# Minibinder design against a DUF3108 domain-containing protein

Target sequence: MKYCWTITMVLTLASTLVWAQAKDFGDEPLYDFVCGYYQVIGRLPDSDQLYSGKVEFKLSGNQLEVVRLIGKHRVKGIGRIETATPDKIKVLRVHFRSKDKDYEATYLIGSDLDNHGRLTGYVYLKGGGTKAPGLEALFIEQKGVEGIPRR

Starting binder: MSEEEFERFKREMREFLDSSEPHEEELGVDVSEIKRIFEENPELIVEALERYGFSSEEMIRITKFAKNNGEDFAQLFLLFLADILRKYAEERR

This is the structural model for those sequences.
């Protein structure tokens, strides 16, 4: 009788710990991997206009603060790790407004994260109607911390 | 750019441009002309990329990435190279 009760309590506690550990494996590692400074090259949606610049992802609470510097234009946005296509793949979804247009970018983070924050993705105008999505490739800032990222 | 970095960059860029020939017609990019510019004066490509804010390490990394990360991003980088070389040449005229 006493041993059955004790065993039941231990099993219950172990189950709780497993559930807590599973929650800790959620999106936090992916947020840690994507944070940092990136060089970007891109093409606007439905356009042949190309651009380059810098992008920063910084964790703030349960989402990312996004800063984009393209040419001299500084733009702020937000990002979240989301599941695209029912439970198939984790992506970084970014929303930002630039030159009076609202954009949604969806970045692939790599299947096994071996590219260390290398991101590739597609850019859409929010509200639908994009026929040819924009493209972006983001490359983690060079190794070392030699200088201020840029002026 | 150190001499070692420059030799690495040249190797990576040559490989990228060789792999880009199948995309030439689809994109309307004269890959043969870009290859000619590269072989005659690879420093010109470095100067053009520096004008657009790329460090030596970033040049090597983006070139390697473009070779190895699917057709869409190879085409994006090829379009980007064609555009910056055209603009750079126009500026120097």
């Amino acid at each position: 009788m006493k041993y059955c009760w004790t065993i039941t309590m231990v099993l219950t506690l172990a189950s709780t710990l497993v559930w807590a550990q599973a929650k800790d494996f959620g999106d936090e590692p992916l947020y840690d991997f994507v944070c940092g400074y990136y060089q970007v090259i891109g093409r606007l949606p439905d356009s042949d206009q190309l651009y380059s610049g810098k992008v920063e992802f910084k964790l703030s609470g349960n989402q990312l603060e996004v800063v984009r510097l393209i040419g001299k234009h500084r733009v702020k946005g937000i990002g979240r790790i989301e599941t695209a296509t029912p439970d198939k793949i984790k992506v970084l979804r970014v929303h930002f407004r630039s030159k009076d247009k609202d954009y949604e970018a969806t970045y692939l983070i790599g299947s096994d994260l071996d590219n260390h924050g290398r991101l590739t993705g597609y850019v859409y105008l929010k509200g639908g109607g994009t026929k040819a999505p924009g493209l972006e490739a983001l490359f983690i800032e060079q190794k070392g911390v030699e200088g201020i990222p840029r002026r | 750019m150190s001499e070692e970095e420059f030799e690495r960059f040249k190797r990576e860029m040559r490989e990228f441009l060789d792999s880009s020939e199948p995309h030439e017609e689809e994109l309307g990019v004269d890959v043969s002309e870009i290859k000619r510019i590269f072989e005659e004066n690879p420093e010109l490509i470095v100067e053009a990329l520096e004008r657009y804010g790329f460090s030596s390490e970033e040049m090597i990394r983006i070139t390697k990435f473009a070779k190895n990360n699917g057709e869409d991003f190879a085409q994006l980088f090829l379009l980007f190279l064609a555009d910056i070389l055209r603009k750079y040449a126009e500026e120097r005229r």

All structures and binding outcomes here come from computation, not from experiment.

## The fourth helix

The first mutant makes two replacements in the binder, Glu58Asn and Arg61Ser. Glu58 forms a salt bridge with target Lys54, while Arg61 rests against target Ile140 and hydrogen-bonds to its backbone. Computed binding goes up sharply, making this the running best. Asn58 hydrogen-bonds to target Gln39, and Ser61 grazes target Asn115 and His116. Shorter side chains may let the helix settle closer, though neither replacement can be credited alone.

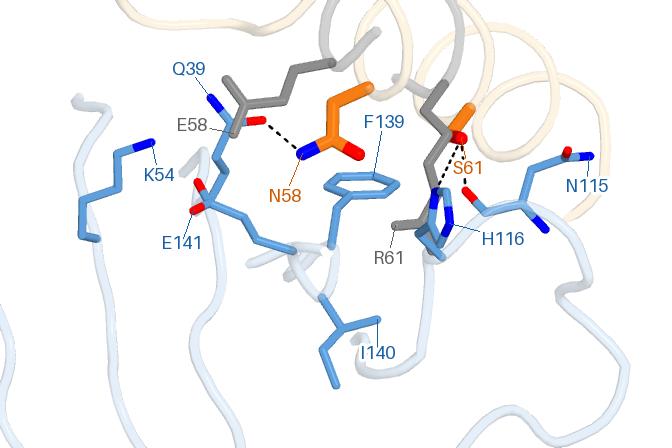
Glu58Asn and Arg61Ser, old side chains gray and new ones orange, with target Gln39, Lys54, His116 and Ile140 in blue. Here and below, any dashes link polar atoms that lie close in one sampled model; the text follows the consensus of the predictions, so the two can differ.

Phe65Trp enlarges a binder ring lying against target Thr120, Ala137 and Phe139. The mutant is superior by the score and is carried forward. Trp65 keeps the same partners, and its broader ring probably covers this largely nonpolar patch more fully.

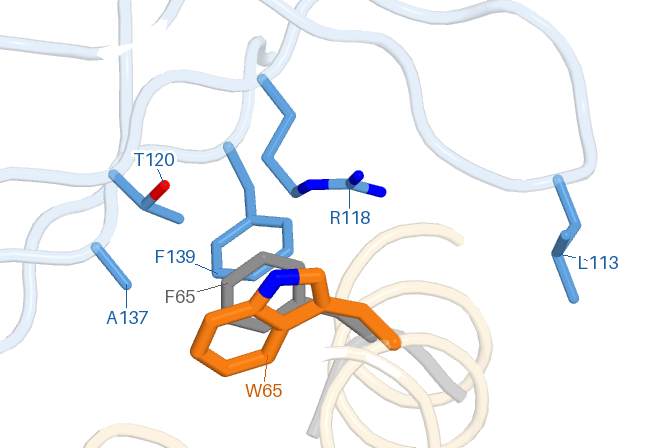
Phe65Trp beside target Thr120, Ala137 and Phe139.

## The fifth helix and the region around binder position 54

Glu57Ile comes paired with Phe73Tyr. Binder Glu57 hydrogen-bonds to target His116, and Phe73 sits against target Thr120, Gly121, Tyr122 and Leu135. Computed binding goes down, so both are dropped. Ile57 touches His116 without a hydrogen bond, while Tyr73 bonds to the Gly121 backbone but leaves Tyr122. The new bond may not repay those losses.

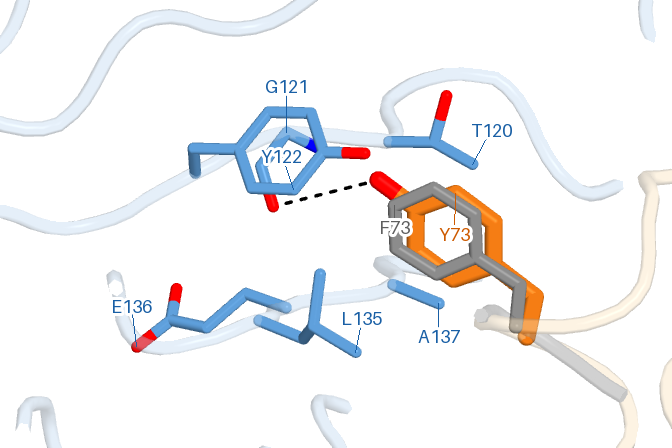
Phe73Tyr with target Thr120, Gly121, Tyr122 and Leu135.

Asp72Pro and Phe73Lys replace the same ring and its neighbor Asp72, which hydrogen-bonds to target Tyr122 and contacts target Leu135. By the score, the pair is far inferior to the running best. Pro72 only brushes Leu135, and Lys73 skims target Thr120 and Leu135. The lost bond and packing are plausible causes, and proline may also disturb the helix.

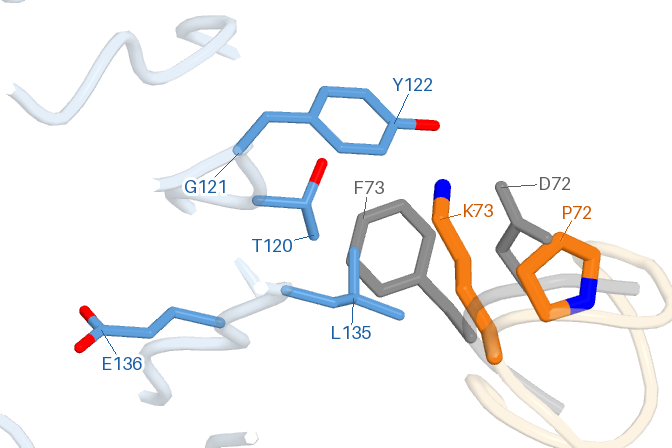
Asp72Pro and Phe73Lys near target Thr120, Tyr122 and Leu135.

Phe54Trp alters a binder loop residue resting on target Gln39 and Ile41. Computed binding is essentially unchanged, and Phe54 stays. Trp54 keeps both partners and reaches target Phe139, while the backbone of binder Gly53 bonds to Gln39. Why these additions bring no benefit is unclear.

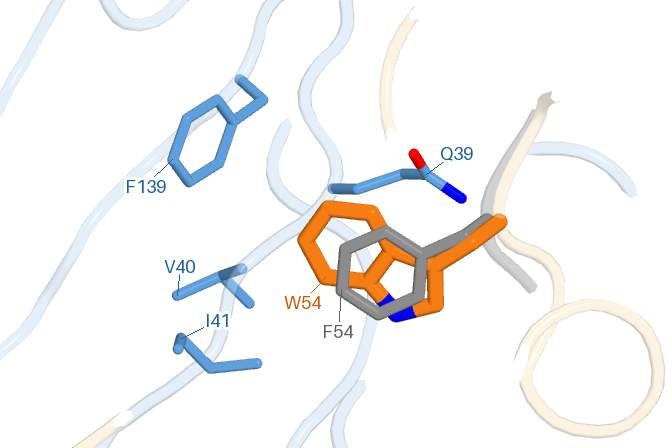
Phe54Trp with target Gln39, Ile41 and Phe139.

Asp72Glu and Phe73Glu revisit the binder aspartate bonded to target Tyr122 and the ring spanning target Thr120 to Tyr122 and Leu135. This mutant is superior by the score and becomes the running best. Both glutamates lightly touch Tyr122 and Leu135, with Glu72 also near target Arg43 and Glu73 near Thr120. Elsewhere, binder Asn58 and Ser61 meet target Phe139, and binder Trp65 hydrogen-bonds to Thr120. The benefit may therefore be indirect, through better seating of the fourth helix.

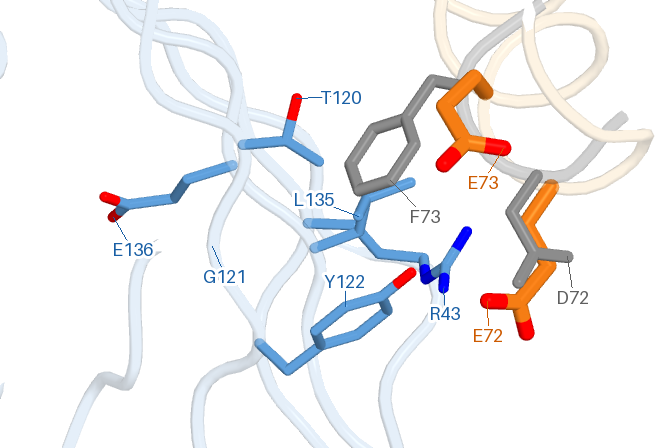
Asp72Glu and Phe73Glu among target Arg43, Thr120, Tyr122 and Leu135.

Asn69Ala changes a binder loop residue with no lasting target contact, while Glu72Ala shortens the side chain grazing target Arg43, Tyr122 and Leu135. Computed binding goes down steeply, and neither is kept. Ala69 stays out of contact, and Ala72 just reaches Leu135. The glutamate's charge near Arg43 may matter, or Asn69 may support the loop's shape.

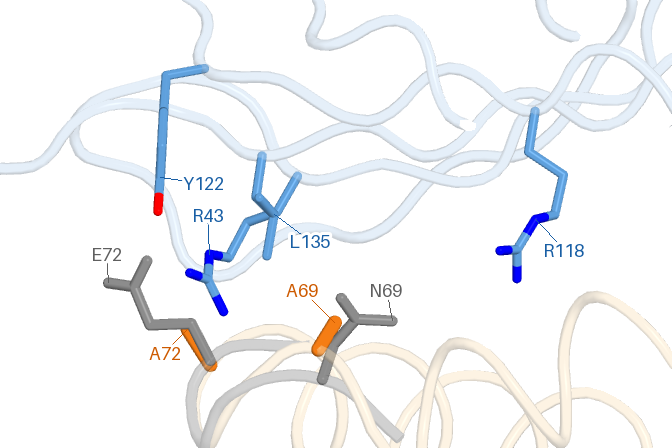
Asn69Ala and Glu72Ala with target Arg43, Arg118, Tyr122 and Leu135.

## Aromatic side chains on the target's strands

The next mutant combines Tyr52Gln and Trp65Asp. The backbone of binder Tyr52 hydrogen-bonds to target Gln39, while Trp65 covers target Thr120, Ala137 and Phe139 and bonds to the threonine. The result is far inferior by the score and is set aside. The binder shifts, with Gln52 bonding to target Ser52 and Asp65 forming a salt bridge with target Arg118. These polar links apparently cannot make up for the ring's packing, though the two replacements are not separated here.

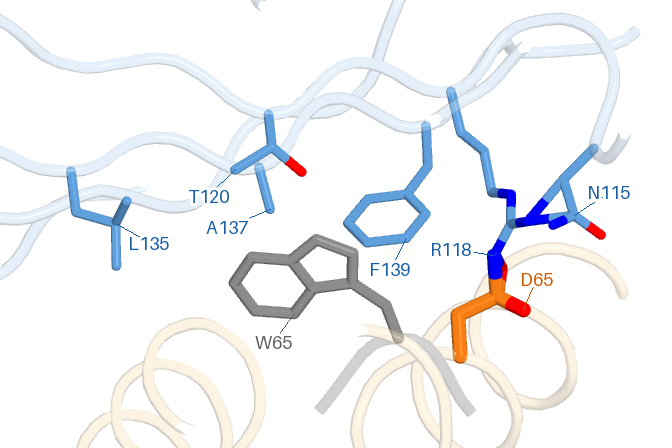
Trp65Asp with target Arg118, Thr120, Ala137 and Phe139.

Glu72Leu and Phe77Leu change two lightly engaged binder residues: Glu72 by target Arg43, Tyr122 and Leu135, and Phe77 by target Ile41. Computed binding goes down by a wide margin, leaving the running best in place. Leu72 lies against Leu135, but Leu77 loses touch with the target, and binder Trp65 no longer bonds to target Thr120. The added nonpolar contact may come at the cost of the neighboring helix's fit.

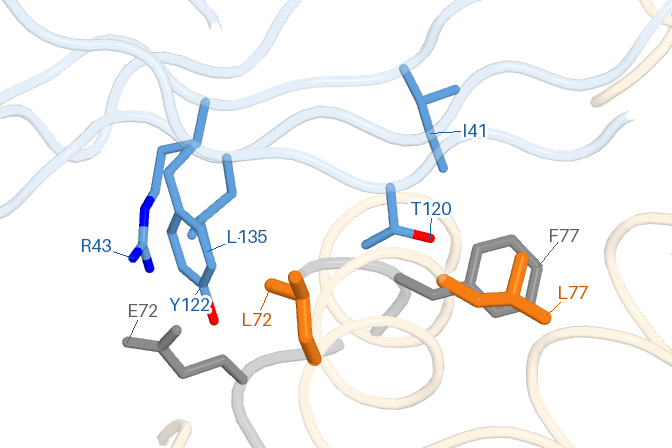
Glu72Leu and Phe77Leu near target Ile41, Arg43, Tyr122 and Leu135.

Phe80Leu replaces a binder ring set against target Ile41 and Ser52, together with Asp83Ala at a position lacking a steady partner. The mutant is greatly inferior by the score and is discarded. In a shifted pose, Leu80 meets target Leu135 instead, and Ala83 grazes target Arg43 and Leu50. This suggests that Phe80 helps hold the fifth helix in register.

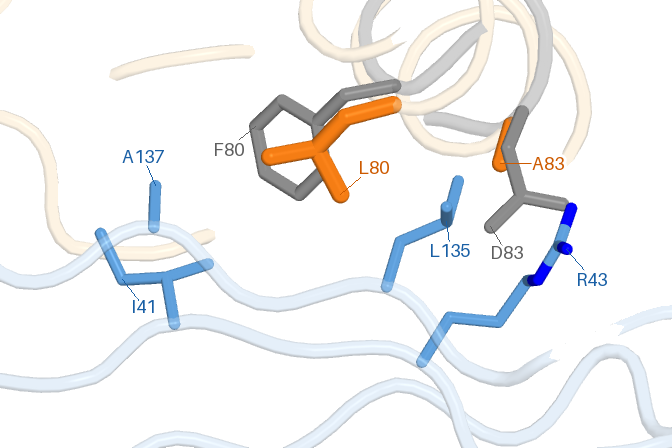
Phe80Leu and Asp83Ala with target Ile41, Arg43 and Leu135, the old binder laid onto the new pose.

Phe54Gly and Asn58Leu exchange the binder ring on target Gln39 and Ile41 and the amide against target Phe139. Computed binding goes down heavily, and the running best stands. The mutant cannot be placed reliably on the target, so its contacts are unknown. Glycine may empty the Ile41 contact and loosen the loop, but Leu58 could also contribute.

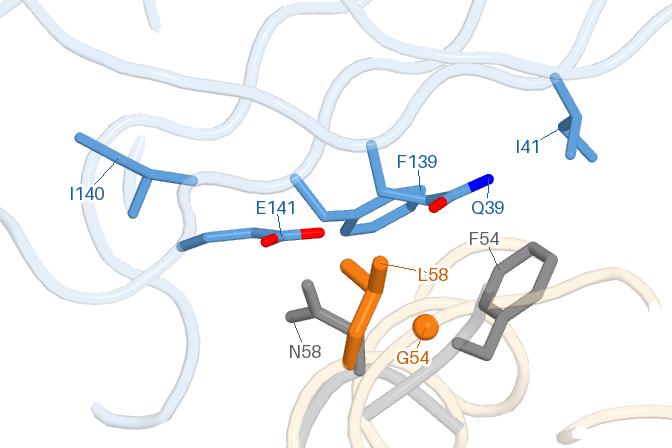
Phe54Gly and Asn58Leu laid onto the earlier design's pose, with target Gln39, Ile41 and Phe139.

Trp65Phe, made alone, restores the starting residue where the binder covers target Thr120, Ala137 and Phe139 and hydrogen-bonds to Thr120. It is far inferior by the score, so Trp65 remains. Phe65 touches the same residues, but its ring is smaller and lacks the indole NH. Both the area and the hydrogen bond of tryptophan probably count.

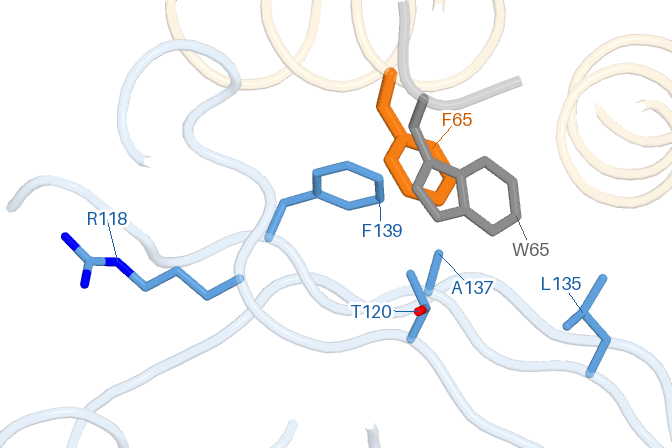
Trp65Phe over target Thr120, Ala137 and Phe139.

## The polar edges

Arg8Lys, at a first-helix position with no regular target contact, accompanies Glu73Asp, where the binder brushes target Thr120, Tyr122 and Leu135. Computed binding goes down markedly, and both are left behind. Lys8 finds no partner, and Asp73 skims only Thr120. Binder Glu72 gains a bond to Tyr122, but binder Ser61 leaves target Phe139 and Trp65 loses its bond to Thr120. With both charges preserved, the shorter reach at position 73 is a plausible cause.

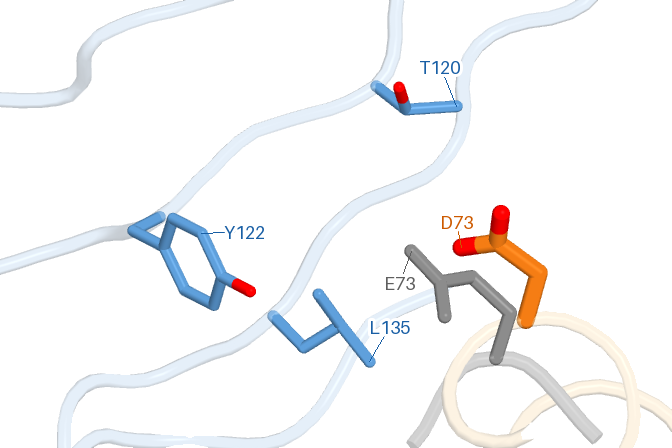
Glu73Asp beside target Thr120, Tyr122 and Leu135.

Glu72Gly and Phe80Leu replace the binder glutamate near target Arg43, Tyr122 and Leu135 and the ring on target Ile41 and Ser52. The score puts this mutant down as far inferior, and it is not kept. No dependable pose emerges, so contacts cannot explain the result. Glycine may destabilize the helix while the loss of Phe80 removes an anchor.

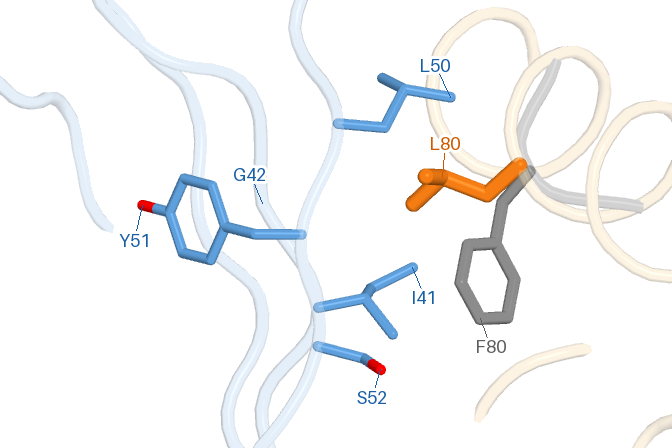
Phe80Leu laid onto the earlier design's pose, with target Ile41, Leu50 and Ser52.

Tyr52Glu and Asp83Ala change a binder residue whose backbone bonds to target Gln39 and another with no persistent contact. Computed binding goes up, and both are kept. Binder Glu52 hydrogen-bonds to target Ser52, and Ala83 lightly touches target Leu50. Binder Asn58 and Glu72 gain bonds to the target's Phe139 backbone and Tyr122, respectively. Ala83 and a bond to Ser52 each appear in an earlier inferior mutant, so any benefit from them may depend on retaining binder Trp65 and Phe80.

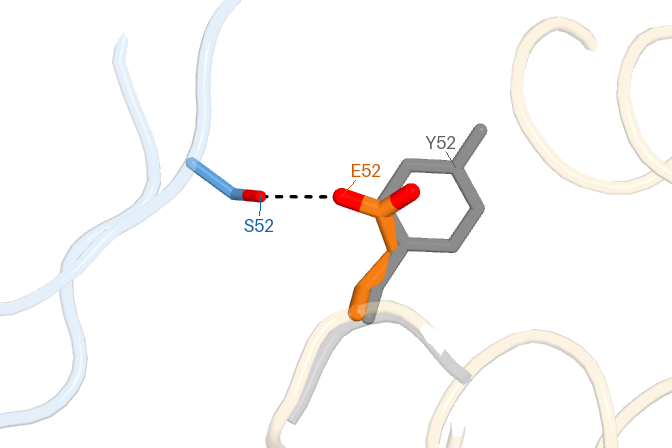
Tyr52Glu with target Ser52.

## The whole interface

The overall best design carries Tyr52Glu, Glu58Asn, Arg61Ser, Phe65Trp, Asp72Glu, Phe73Glu and Asp83Ala. It is far superior to the start by the score, and its interface is predicted with confidence.

Final binder: MSEEEFERFKREMREFLDSSEPHEEELGVDVSEIKRIFEENPELIVEALEREGFSSENMISITKWAKNNGEEEAQLFLLFLAAILRKYAEERR

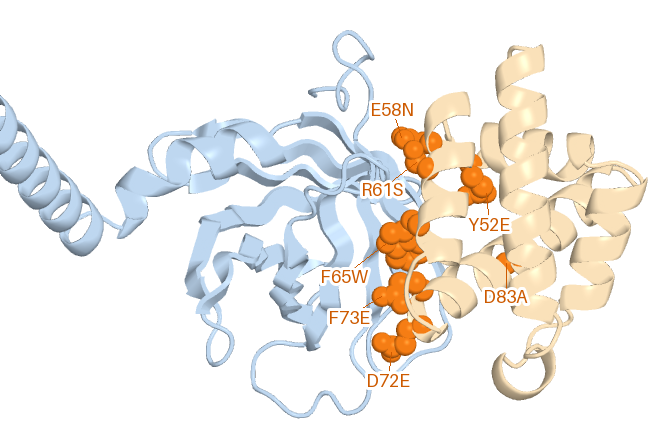
The final complex, target pale blue and binder pale orange, with side chains that differ from the start as orange spheres.

The predictions favor a nonpolar core laid across the target's strands. Binder position 65 does best as tryptophan, covering target Ala137 and Phe139 and bonding to target Thr120, a preference supported by single replacements in both directions. Binder Phe54, Ile62, Leu76 and Phe80 gather around target Ile41, and a larger ring at 54 brings no computed gain.

Around that core, paired replacements favor small polar side chains at binder positions 58 and 61 by target Phe139, and glutamates at 72 and 73 near target Tyr122. They also favor glutamate at binder position 52, facing target Ser52, together with alanine at 83. The predictions argue against shrinking the binder's rings at 54, 65, 77 or 80, removing the acid at 72, or placing lysine or aspartate at 73, although only the loss at 65 is tested in isolation.